Researcher: The target is the flagellar protein FlgN from Planctomycetota, possibly just one domain of it, and the binder is an antibody Fv.

Target sequence: MTASAKNKLAPMTQGVEALARLLDQLIARHEALHTVIADKLESMRRSDVPAMLEASAREAAMTDEILKLDQQRAAVATDLATRMQWPANVTVRIRALAARLEPAAAKKLIDRADVLREKMLAVARANRVVELVCKQMLQHMKAVFADLVHPDDSNRTYSAGGGVERPAGPQVFNTVV

Starting design: VH: EVQLVESGGGLVQPGGSLRLSCAASEFTSPYSYMSWVRQAPGKGLEWVSVISFLGFTSYADSVKGRFTISRDSSKNTLYLQMNSLRAEDTAVYYCARAVGRNAFHYWGQGTLVTVSS VL: DIQMTQPPSPLFASVGDRVTITCRASQSIGNILAWYQQKPGKAPKLLIYKASSLRSGVPSRFSGSGSETEFTLTISSLQPDDFATYYCQQYYLPPYTFGQGTKVEIK

Where is the site?

Modeller: It centres on the target's helical stretch from Q71 to R83 and the following loop, Q85 to N89, with P11, M12 and G15 nearby. Numbering is sequential along each chain, VH and VL included. All structures and binding outcomes here are computer predictions, not measurements.

Researcher: The starting design is our first incumbent, the best so far. How would you describe the impact of S to A at VH position 52?

Modeller: Negative, most likely. This CDR-H2 serine hydrogen-bonds to the target's D79. Alanine lacks the hydroxyl, which may explain the decline, though its pose is too uncertain to interpret.

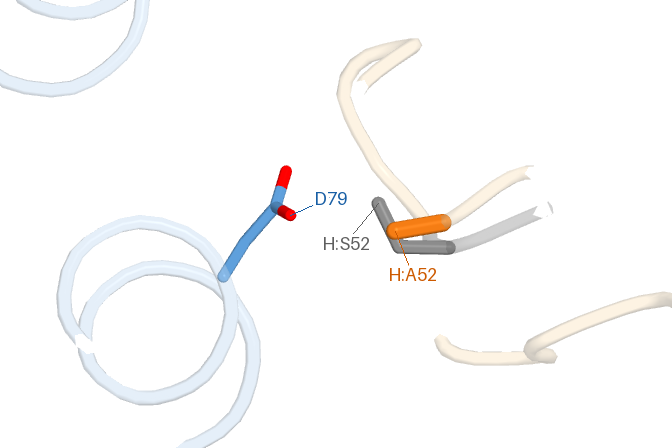
VH S52A beside target D79, with the old side chain gray, the new one orange and the target blue, as in all the close-ups. Dashes in these pictures mark polar contacts in a single prediction; the text counts only contacts that most of the models share.

Researcher: Does P to L at VL position 94 improve on the incumbent?

Modeller: Yes, predicted binding improves. The CDR-L3 proline has no consistent contact, while leucine grazes the target's T82 and Q85. VH R101 also gains a hydrogen bond to T82, so the benefit may be partly indirect. L94 is carried forward.

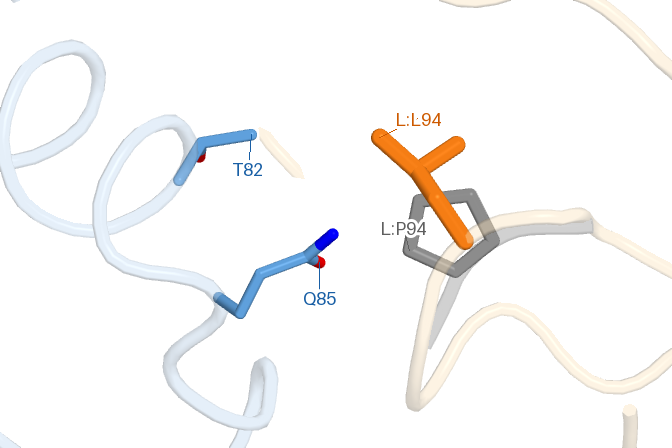
VL P94L with target T82 and Q85.

Researcher: True or false: with Y to T at VH position 33, the binder no longer binds as well as the incumbent.

Modeller: True, it is predicted to bind less well. The CDR-H1 tyrosine hydrogen-bonds to the target's D79 and T82, and threonine seems too short to reach them. VH R101 trades its T82 bond for bonds to the target's backbone at P87 and V90, which apparently do not compensate.

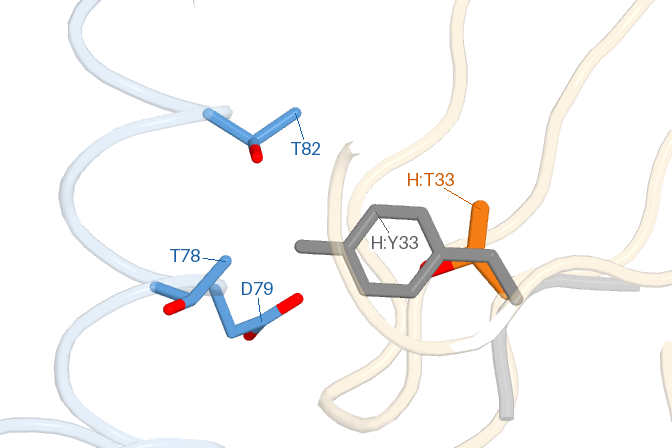
VH Y33T with target T78, D79 and T82.

Researcher: What consequence does F to S at VH position 56 have?

Modeller: Predicted binding becomes much weaker. The CDR-H2 phenylalanine rests against the target's T82 and R83. A small polar serine probably cannot replace that broad surface, and no reliable pose emerges for it.

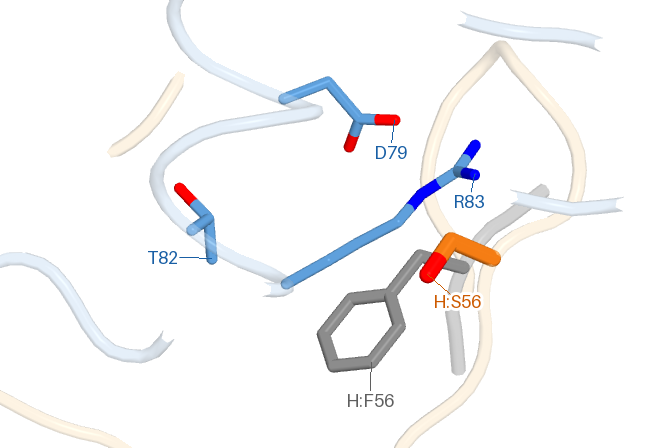
VH F56S with target D79, T82 and R83.

Researcher: Does Y in place of F at VH position 53 retain, exceed or fall short of the incumbent's binding?

Modeller: It is expected to retain it. Either ring in this CDR-H2 position lies against the target's A75 and V76. The tyrosine also bonds to D79, but through its backbone, so the added hydroxyl seems to offer little. VH R101 again exchanges its T82 bond for the loop backbone. The incumbent keeps F53.

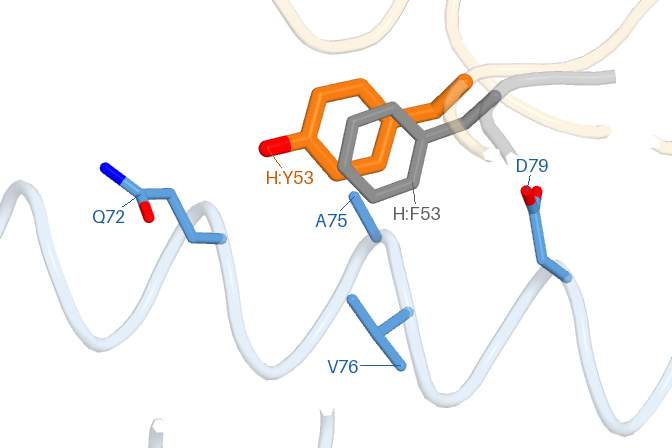
VH F53Y with target Q72, A75, V76 and D79.

Researcher: What is the impact of Y to R at VL position 92?

Modeller: Probably negative. The CDR-L3 tyrosine sits against the target's P87 and N89 and makes a backbone-to-backbone hydrogen bond with A88. Arginine keeps that bond and the P87 contact but loses N89, suggesting that a flat ring fits this loop better than a flexible, charged chain.

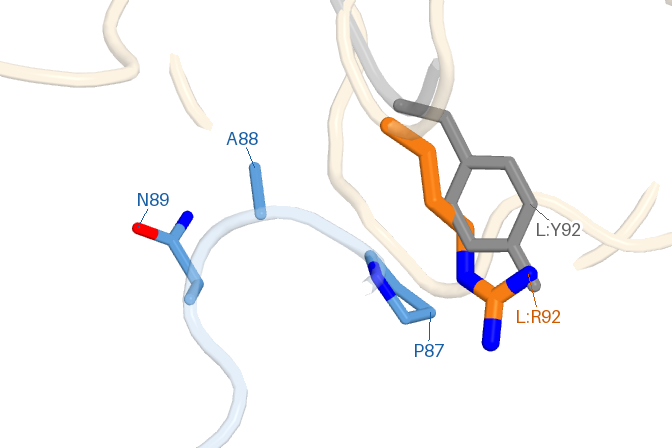
VL Y92R with target P87, A88 and N89.

Researcher: Compared with the incumbent, does G to K at VH position 55 bind better?

Modeller: No, predicted binding is on a par. Although this position is in CDR-H2, neither residue keeps contact with the target, so the new charge presumably finds no partner. Glycine stays.

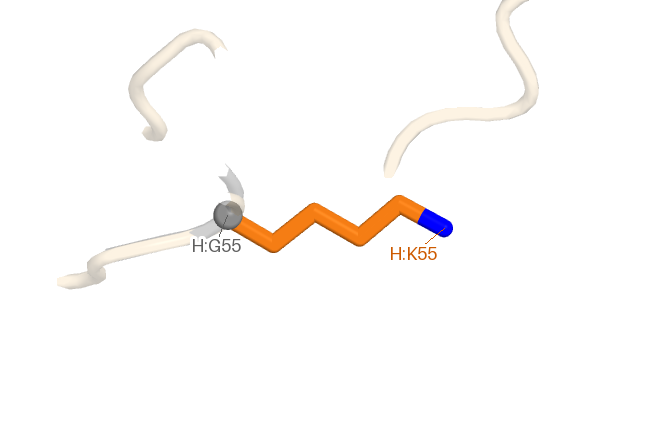
VH G55K, with no target residue close enough to draw.

Researcher: True or false: I to Q at VL position 32 leaves the binder weaker than the incumbent.

Modeller: True, according to the prediction. The CDR-L1 isoleucine touches the target's N89, and glutamine touches both A88 and N89, so lost contact is not the explanation. Perhaps placing a polar amide there without a hydrogen bond to the target carries a cost.

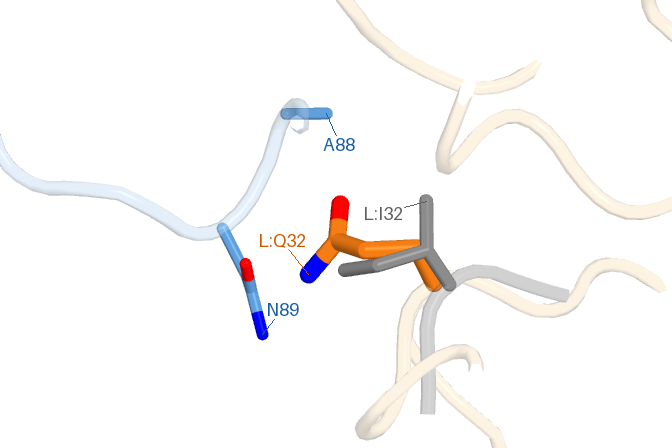
VL I32Q with target A88 and N89.

Researcher: What does R to L at VH position 101 do to binding?

Modeller: It becomes much weaker in the model. This CDR-H3 arginine lies against the target's T78, T82 and A88 and hydrogen-bonds to T82 and the backbone of W86, bridging helix and loop. Leucine's side chain cannot donate such bonds, a likely cause, though its placement is uncertain.

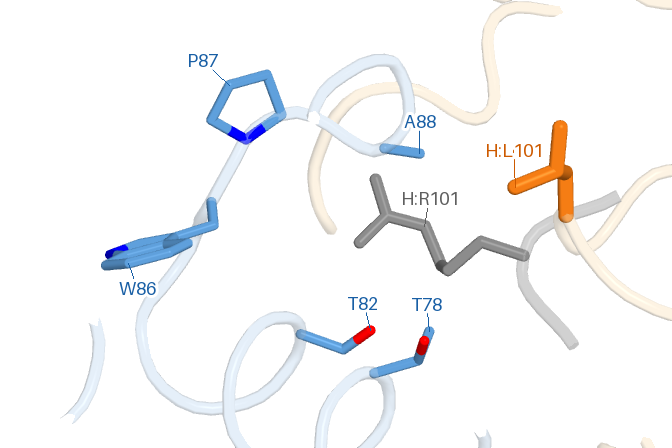
VH R101L with target T78, T82, W86, P87 and A88.

Researcher: With G to Q at VH position 100, does the design retain, exceed or fall short of the incumbent's binding?

Modeller: It is predicted to exceed it. The CDR-H3 glycine makes no lasting contact, whereas glutamine reaches the target's A75 and hydrogen-bonds to T78. Its length and amide seem to suit an unused part of the helix. Q100 joins VL L94 in the incumbent.

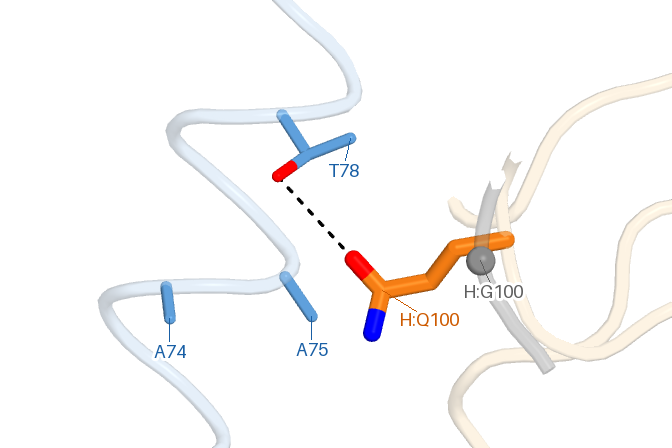
VH G100Q with target A74, A75 and T78.

Researcher: How would you describe the impact of F to A at VH position 56?

Modeller: Strongly negative, most likely. The ring that covers the target's T82 and R83 is gone, and alanine cannot be placed with confidence. Since both alanine and serine fare badly, the trouble is probably lost bulk more than added polarity.

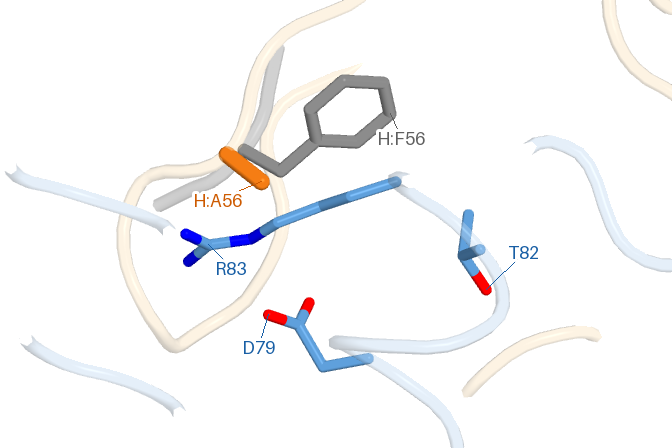
VH F56A with target D79, T82 and R83.

Researcher: Now that VH Q100 is present, does R to L at VH position 101 improve on the incumbent?

Modeller: No, predicted binding declines sharply. Leucine touches only the target's T78, giving up arginine's bonds to T82 and the W86 backbone. VH Y33 also loses its bond to T82, VH L54 its backbone bond to D79, and VH F56 its T82 contact. The arginine appears to steady the wider interface.

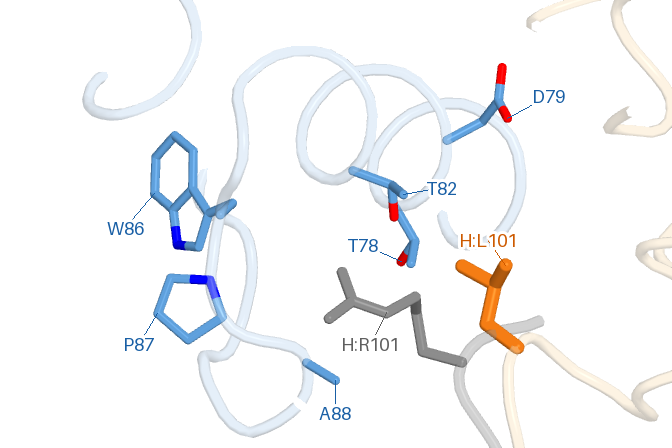
VH R101L with target T78, D79, T82, W86, P87 and A88.

Researcher: True or false: with S to F at VH position 58, the binder no longer matches the incumbent.

Modeller: False in the sense of a loss; it is predicted to bind better. The CDR-H2 serine has no stable contact, but phenylalanine settles against the target's T82 and R83. VH F56 leaves T82 and picks up P11, D79 and L80, while VH L54 loses a backbone bond to R83. Together the rings seem to cover more of the target, and F58 is kept.

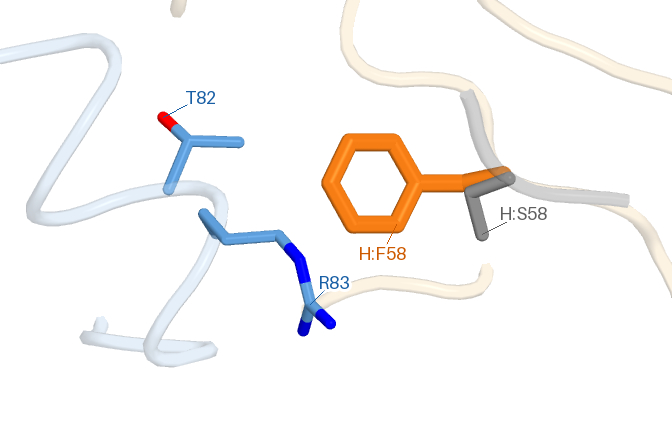
VH S58F with target T82 and R83.

Researcher: What consequence does Y to K at VH position 33 have?

Modeller: Modelled binding becomes far weaker. Tyrosine both presses against and hydrogen-bonds to the target's D79 and T82. Lysine might seem a natural partner for an aspartate, yet it only brushes T82. VH Q100 loses its hold on A75, T78 and D79, despite new loop bonds from VH R101. As with threonine, the loss suggests a need for a rigid ring that positions a hydroxyl.

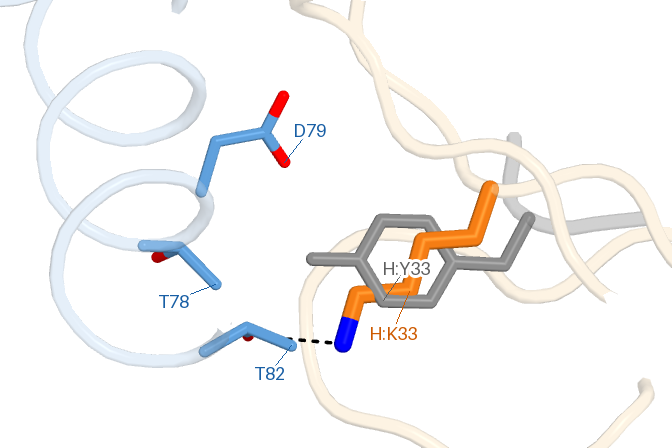
VH Y33K with target T78, D79 and T82.

Researcher: Does Y to F at VH position 31 retain, exceed or fall short of the incumbent's binding?

Modeller: It retains it, by prediction. Both rings in this CDR-H1 position contact the target's Q72 and A75, and phenylalanine adds Q71. The hydroxyl looks dispensable here, but the incumbent keeps Y31.

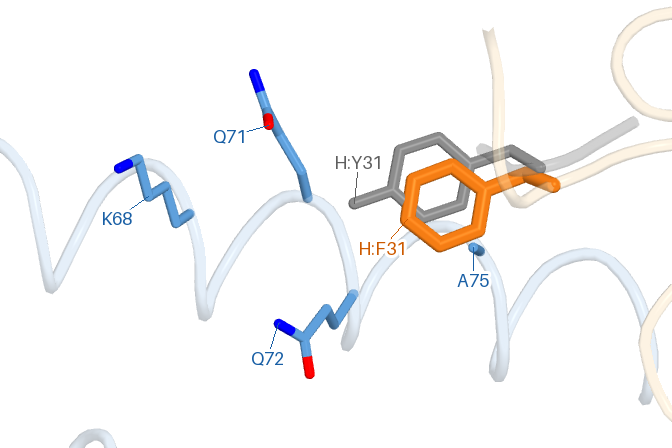
VH Y31F with target K68, Q71, Q72 and A75.

Researcher: What is the impact of M to T at VH position 34?

Modeller: Negligible, most likely. Neither side chain at this CDR-H1 position consistently meets the target, so the mutation has little to act on. Methionine remains.

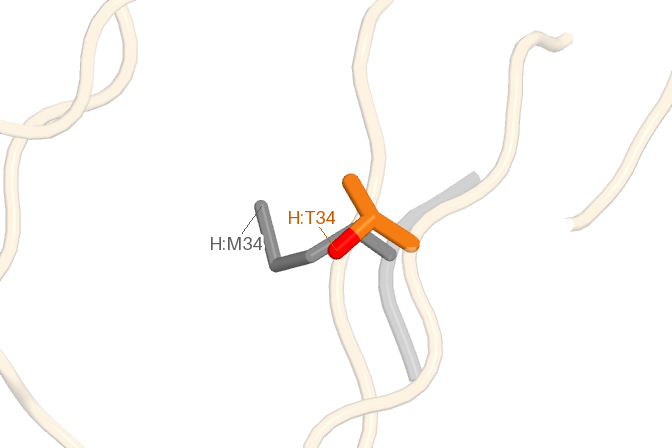
VH M34T, with no target residue near enough to show.

Researcher: Which design is best overall?

Modeller: The one combining P to L at VL position 94, G to Q at VH position 100 and S to F at VH position 58. Its predicted binding is far better than the starting design's, and its modelled interface carries moderate confidence.

Final design: VH: EVQLVESGGGLVQPGGSLRLSCAASEFTSPYSYMSWVRQAPGKGLEWVSVISFLGFTFYADSVKGRFTISRDSSKNTLYLQMNSLRAEDTAVYYCARAVQRNAFHYWGQGTLVTVSS VL: DIQMTQPPSPLFASVGDRVTITCRASQSIGNILAWYQQKPGKAPKLLIYKASSLRSGVPSRFSGSGSETEFTLTISSLQPDDFATYYCQQYYLLPYTFGQGTKVEIK

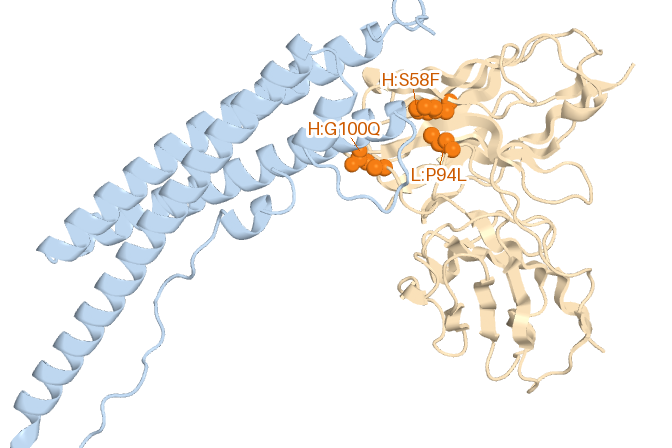
The whole final complex, with the target pale blue, the binder pale orange and the side chains that differ from the start as orange spheres.

Researcher: What does this target want from a binder?

Modeller: The predictions favor hydrogen-bond partners around the target's D79 and T82: tyrosine at VH 33, serine at VH 52, glutamine at VH 100, and arginine at VH 101 reaching on to the loop backbone. They favor aromatic bulk beside R83, with phenylalanine at VH 56 and 58. Along the target's loop, they prefer isoleucine at VL 32, tyrosine at VL 92 and leucine at VL 94. Either phenylalanine or tyrosine serves at VH 31 and 53, while the mutations tried at VH 34 and 55 matter little.

They argue against shrinking VH 56, removing the hydrogen-bonding side chains at VH 52 or 101, and replacing VH Y33, VL I32 or VL Y92 with the polar or charged residues tried. Every predicted gain comes from a larger side chain at a position that previously had no steady hold on the target.